Q: What is the target, and where does the binder sit?

A: The target is RsfS, a bacterial ribosomal silencing factor. A 66-residue minibinder lies across a site built from strands, helices and loops, where aromatic side chains mix with acidic ones. All structures and binding effects here are inferred by computation, not observed.

Q: The target sequence is: MKDTLEKSRIDKSRKLAIEIAEIILSKKGEDVVLLHLHEVADFTDFFLLCSANSTTQVDALSDEIVKRLKKQGCFPHHIEGKEALSWVLIDYFDVIVHIMLPDARSLYRIEEFWGDVTREEVYGD

The starting binder is: MSFDILSSSKSKKIALFAAMEVSDEGLITFPDDPEPVSIEELEEAIKDEEDRKLFRAYVNQALKRR

The two are predicted to dock like this:
């Protein structure tokens, strides 16, 4: 019973993360990675990371995600980084989205810190 | 260290907590602050439950990575 409910909750969170990843890929975001934080932490289920090649693209990706999910009645708890656009964080509770310039992604080493969780690379068609 | 960071943005907390070092004795040090603080003291200063979950996850991971 408990394992079935936990698996169902994680599957729902994963579906949301994959939907966001598809939006990112449709707008040419790169290097889309899903980290399974639920394996070791309880503050969120997934980190979803991507690279954008300019601050303009960071802004456009973040706006598109929020806009498309809003149409489905899905709203973020919190958005950060819109002032500098080197690292935008969008907190959807069970999924935390990181949209980063490549230099910021290398500097903060989020993927290295969580290197022992399951990592999925998400590819476009 | 001022606890002002504990009222800051989530990305700043993530960056800060990823940089902390945790000893076997349960003492935390930050790169730019030589004075250690206990896990219990810092956790008590964090009033938000979700921020406490974030902090604990980072402490546990830091201990594992040692």
């Amino acid at each position: 019973m408990k394992d079935t409910l936990e698996k169902s909750r994680i599957d729902k969170s994963r579906k949301l993360a994959i939907e966001i990843a598809e939006i990112i890929l449709s707008k040419k975001g790169e290097d889309v990675v899903l980290l399974h934080l639920h394996e070791v932490a309880d503050f969120t289920d997934f980190f979803l990371l991507c690279s954008a090649n300019s601050t303009t693209q960071v802004d456009a990706l973040s706006d598109e995600i929020v806009k498309r999910l809003k149409k489905q009645g899905c709203f973020p708890h919190h958005i950060e980084g819109k002032e500098a656009l080197s690292w935008v964080l969008i907190d959807y509770f069970d999924v935390i989205v990181h949209i980063m310039l490549p230099d910021a992604r290398s500097l903060y080493r989020i993927e290295e810190f969580w290197g022992d969780v399951t990592r999925e690379e998400v590819y476009g068609d | 260290m001022s606890f002002d960071i504990l009222s800051s943005s989530k990305s700043k907390k993530i960056a800060l907590f990823a940089a902390m070092e945790v000893s076997d004795e349960g003492l935390i040090t930050f790169p730019d602050d030589p004075e250690p603080v206990s896990i219990e003291e810092l956790e008590e200063a964090i009033k938000d439950e979700e921020d406490r979950k974030l902090f604990r996850a980072y402490v546990n991971q830091a201990l594992k990575r040692r």

How do they meet?

A: The binder's first helix and the loop before it face target E80, W87, L89, D91, Y108 and F113. Its third helix runs along target A41, D42, F43, F113, W114 and D116. Each substitution is made in the binder, on the running best, and compared with it.

Q: What does S11M do?

A: It gives a predicted gain. In the first helix, binder S11 touches target W87 and hydrogen-bonds to E80 through both backbone and side chain. Methionine keeps only the backbone bond but lies against target E80, G81, W87 and L89, while binder K10 leaves L89. The broader packing probably outweighs the lost bond. This mutant becomes the running best.

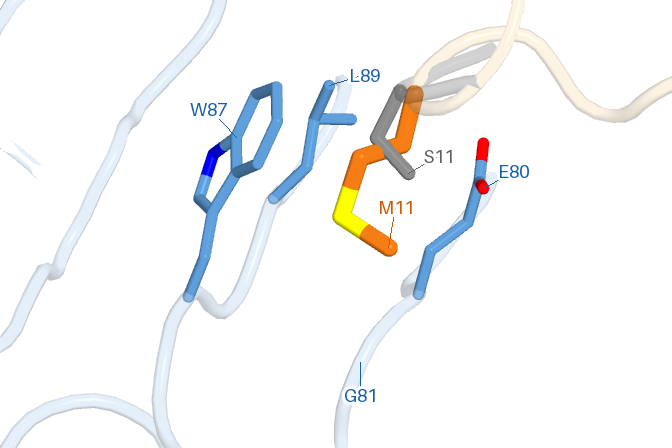
S11M, with the old side chain gray, the new one orange, and target E80, G81, W87 and L89 blue. Here and below, any dashes link polar atoms that lie close in one sampled model; the text goes by what most predictions agree on, which may be fewer bonds.

Q: And A57R, in the third helix?

A: This mutant is expected to be a much weaker binder. The alanine nestles against target A41 and F43, whereas with arginine the binder cannot be placed reliably. A long, charged side chain may simply not fit there.

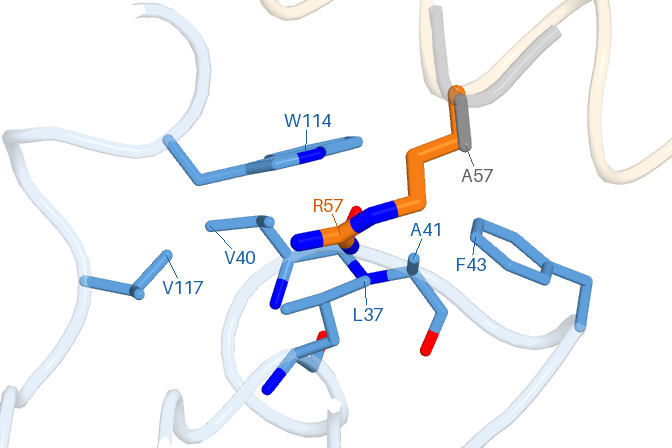
A57R overlaid on the earlier design's pose, near target V40, A41, F43 and W114.

Q: What about L54A?

A: The predicted loss is large. Binder L54, also in the third helix, rests on target F43. The mutant has no dependable pose to inspect, but alanine is plausibly too short to cover that ring.

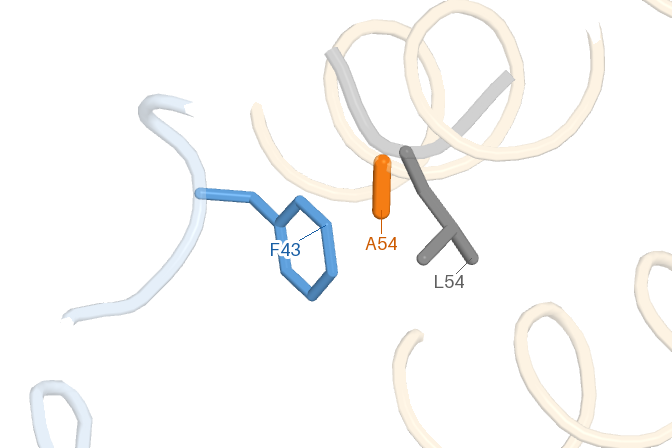
L54A beside target F43.

Q: How does A18Q fare?

A: It is expected to be a stronger binder. Binder A18, in the first helix, touches target F113. Glutamine keeps that contact and reaches the backbone of target Y108 with a hydrogen bond, the likely source of the benefit. Elsewhere, binder M11 picks up target V88, while binder I14 and A62 lose touch with target W87 and F113, respectively. A18Q joins S11M in the running best.

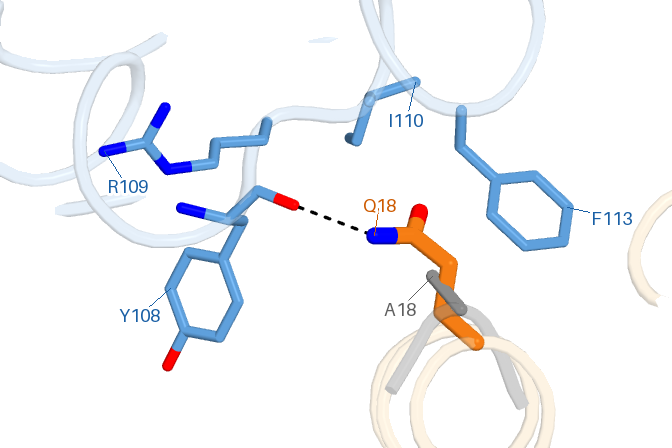
A18Q with target Y108, R109, I110 and F113.

Q: What happens with Q61E?

A: It brings a predicted loss. From the third helix, binder Q61 lies against target F113 and W114 and hydrogen-bonds to D116 and the F113 backbone. Glutamate retains the packing but cannot donate those bonds, and it puts a negative charge near D116. Binder K64 also loses its salt bridge to that aspartate. A new contact between binder Q18 and target I110 apparently does not compensate.

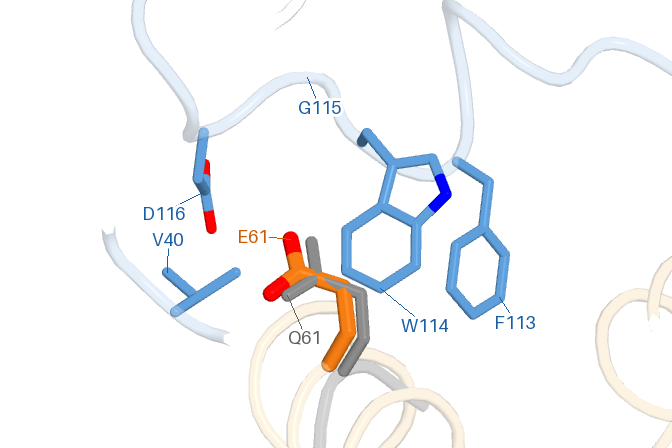
Q61E near target F113, W114 and D116.

Q: And S8L?

A: Predicted binding is essentially unchanged. Neither serine nor leucine makes lasting contact with the target from this loop position, so the running best keeps S8.

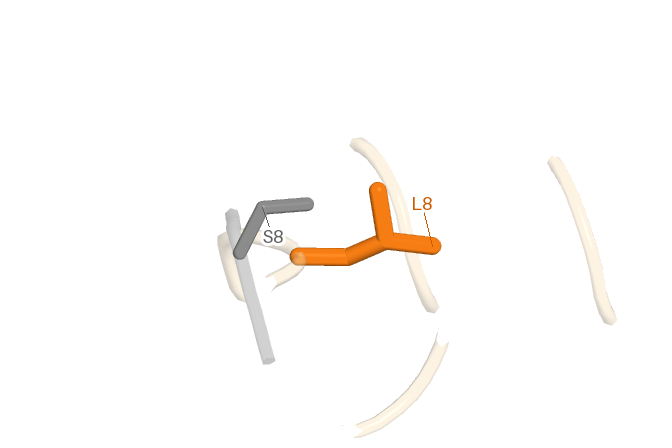
S8L, with no target residue near enough to draw.

Q: What does Q18R do?

A: The mutant is expected to be a weaker binder. Like glutamine, arginine bonds to the target's Y108 backbone and touches F113. However, it brings a positive charge close to target R109, and repulsion is the likely cost.

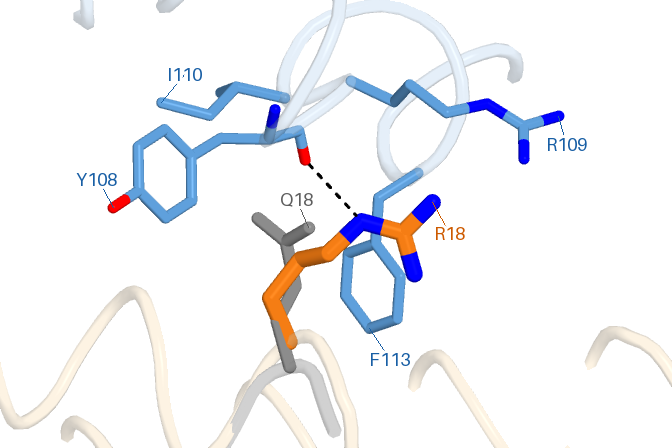
Q18R among target Y108, R109, I110 and F113.

Q: How about S2N?

A: No appreciable change is predicted. This loop residue near the binder's N-terminus has no persistent target contact as either serine or asparagine, and the substitution is not carried forward.

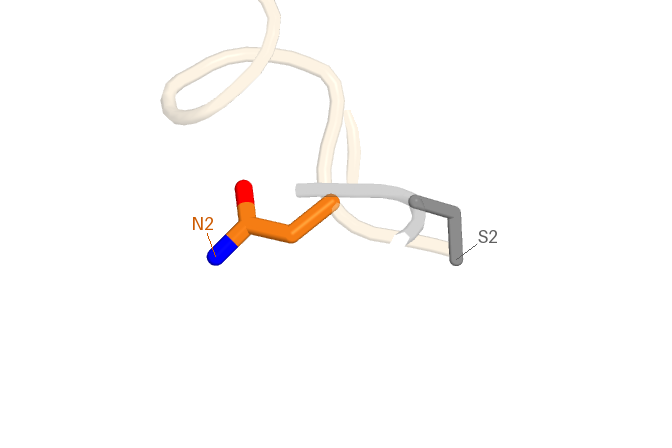
S2N, with the old binder overlaid on the new pose and no target residue close enough to show.

Q: What comes of L54Y?

A: It is expected to bind about as well as the running best. Tyrosine rests on target F43 as leucine does, suggesting that another bulky side chain can serve. Binder K10 gains contact with target H78 and L89, but binder E50 comes near the like-charged target D91. Binder M11 also leaves target V88, and binder Y58 loses its hydrogen bond to target W114. These shifts may offset one another, and L54 stays.

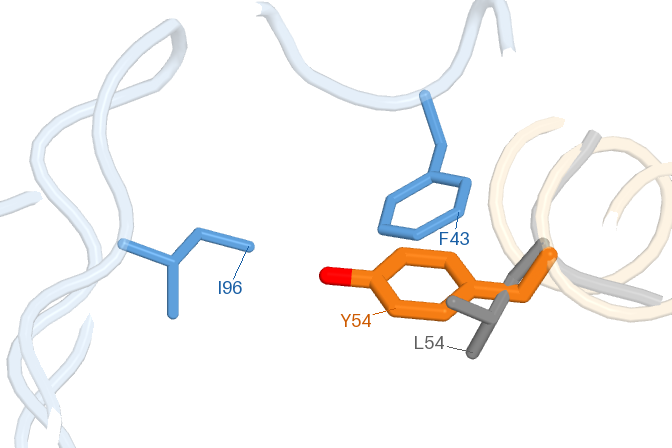
L54Y with target F43 and I96.

Q: And Y58V?

A: That is a large predicted loss. In the third helix, binder Y58 spans target F43, F113 and W114 and hydrogen-bonds to W114. Valine still touches F113 and W114 but gives up F43 and the bond. Although binder Q18 now bonds to target W114, this does not seem to replace the reach of the tyrosine.

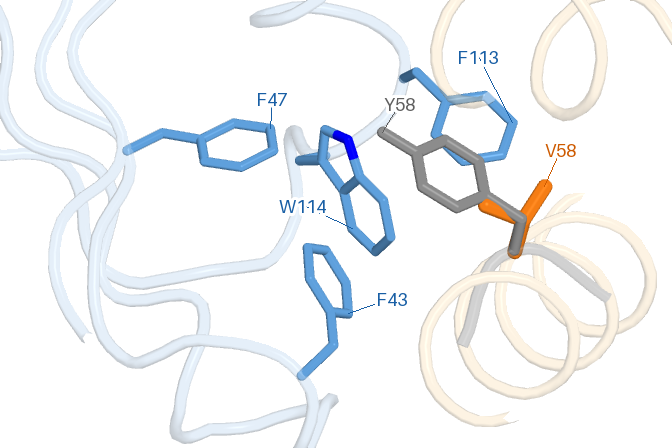
Y58V facing target F43, F47, F113 and W114.

Q: How does Q18K compare with the running best?

A: It is expected to be a much weaker binder. Lysine preserves glutamine's bond to the target's Y108 backbone and its F113 contact, and adds packing against Y108 and R109. A positive charge beside R109 may again be the trouble, though the contacts do not explain why lysine fares worse than arginine.

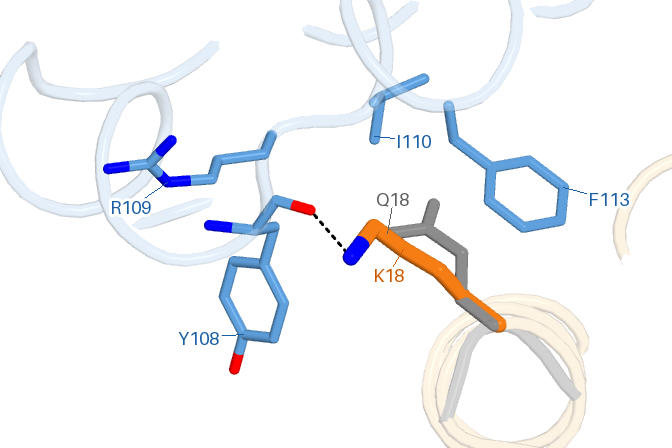
Q18K alongside target Y108, R109, I110 and F113.

Q: What about Y58N?

A: A large loss is predicted. Asparagine keeps tyrosine's contacts with target F113 and W114, but neither reaches F43 nor bonds to W114. Binder A57 gains contact with target W114, and binder M11 loses target V88. Since a small polar residue and a small nonpolar one suffer alike, the long aromatic side chain and its hydroxyl appear to matter.

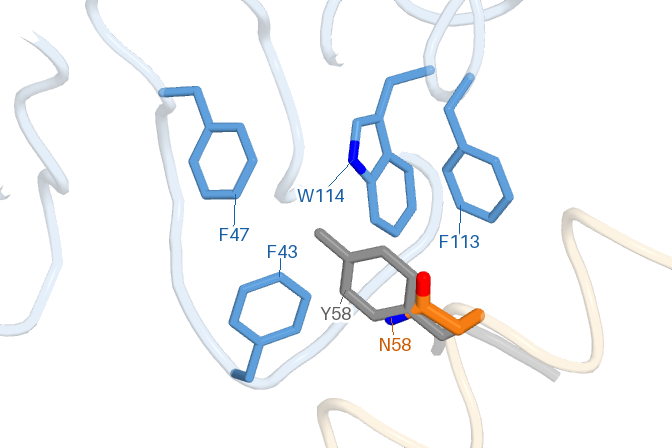
Y58N with target F43, F47, F113 and W114.

Q: What is the effect of M11Y?

A: This mutant is expected to be a far weaker binder. Tyrosine keeps methionine's backbone bond to target E80 and its packing with E80, W87 and L89, losing only V88. Binder I14 and Q18 even gain contact with target W87 and I110, respectively. Such modest changes do not account for the result, though a rigid ring may fit less comfortably than flexible methionine.

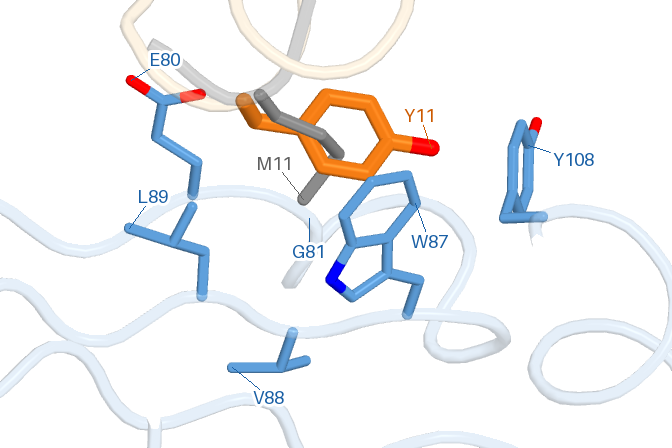
M11Y near target E80, W87, V88 and L89.

Q: And L54E?

A: The result is a predicted loss. Glutamate still touches target F43, and binder K10 and I14 regain target L89 and W87, respectively. Binder Y58 loses its bond to target W114, but that also happens with L54Y at no net cost. A likelier cause is that a carboxylate makes a poorer partner for the F43 ring than leucine does.

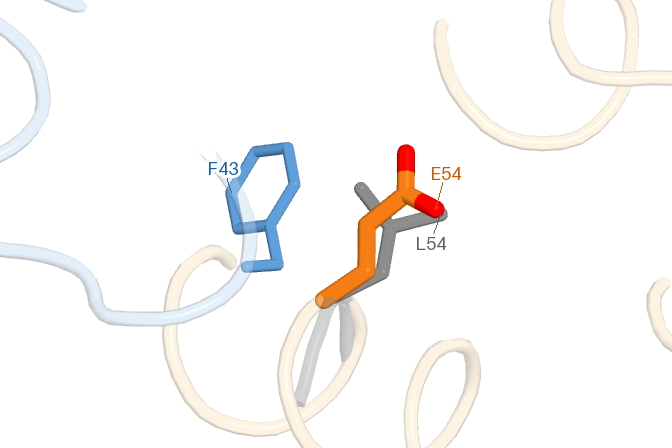
L54E next to target F43.

Q: How does Q61W turn out?

A: It is expected to be a much weaker binder. No trustworthy pose emerges, so its new contacts are unknown. Tryptophan is bulky and probably cannot reproduce glutamine's bonds to target D116 and the F113 backbone, which glutamate also lacks.

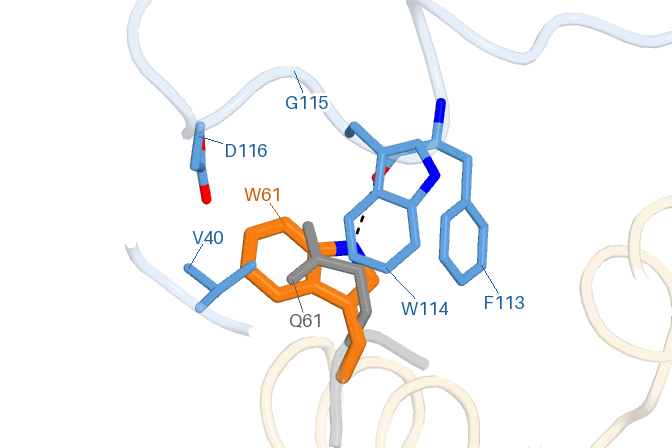
Q61W with target F113, W114 and D116.

Q: What does F17Y do?

A: It yields a predicted gain. Binder F17, in the first helix, has no steady contact with the target, and tyrosine only grazes target F113. Neighbouring binder Q18 gains contact with target I110, so the effect may be indirect, but the contacts offer no firm explanation. This mutant becomes the running best.

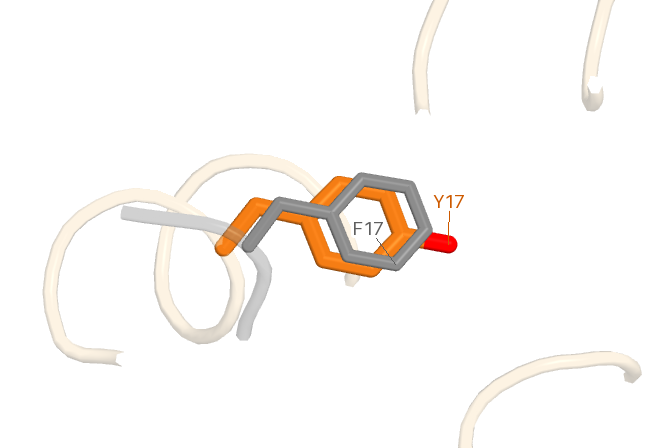
F17Y, with no target residue within drawing distance.

Q: Which design is best overall?

A: The one carrying S11M, F17Y and A18Q. It is expected to be a much stronger binder than the start, and its interface is predicted with confidence.

Its sequence is: MSFDILSSSKMKKIALYQAMEVSDEGLITFPDDPEPVSIEELEEAIKDEEDRKLFRAYVNQALKRR

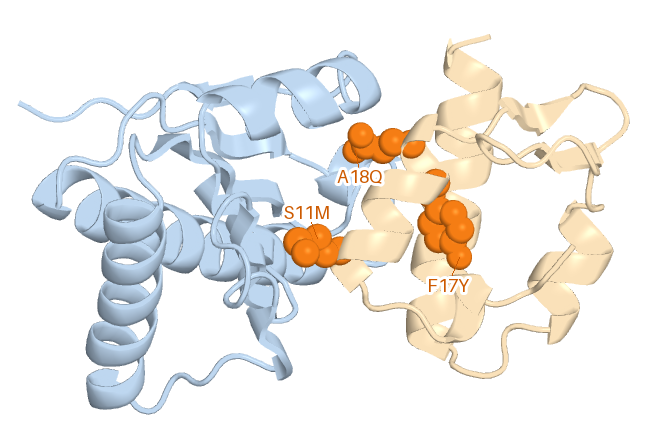
The whole final complex, with the target pale blue, the binder pale orange and side chains that differ from the start as orange spheres.

Q: What does this target want from a binder?

A: On the binder's first helix, the predictions favor a flexible nonpolar side chain at 11, with methionine covering target W87 and L89, and a neutral hydrogen-bonding one at 18, with glutamine reaching the target's Y108 backbone. They also prefer tyrosine to phenylalanine at 17, for unclear reasons.

On the third helix, they favor leucine or tyrosine at 54 against target F43, a small alanine at 57, tyrosine at 58 across the aromatic cluster, and glutamine at 61 bonding to target D116 and the F113 backbone. Binder K10, K64 and R65 form modelled salt bridges with target D91, D116 and E112, respectively, though no substitution tests them directly.

The predictions disfavor positive charge at binder position 18, negative charge at 54 or 61, and small side chains at 54 or 58. They likewise disfavor the bulky choices of tyrosine at 11, arginine at 57 and tryptophan at 61.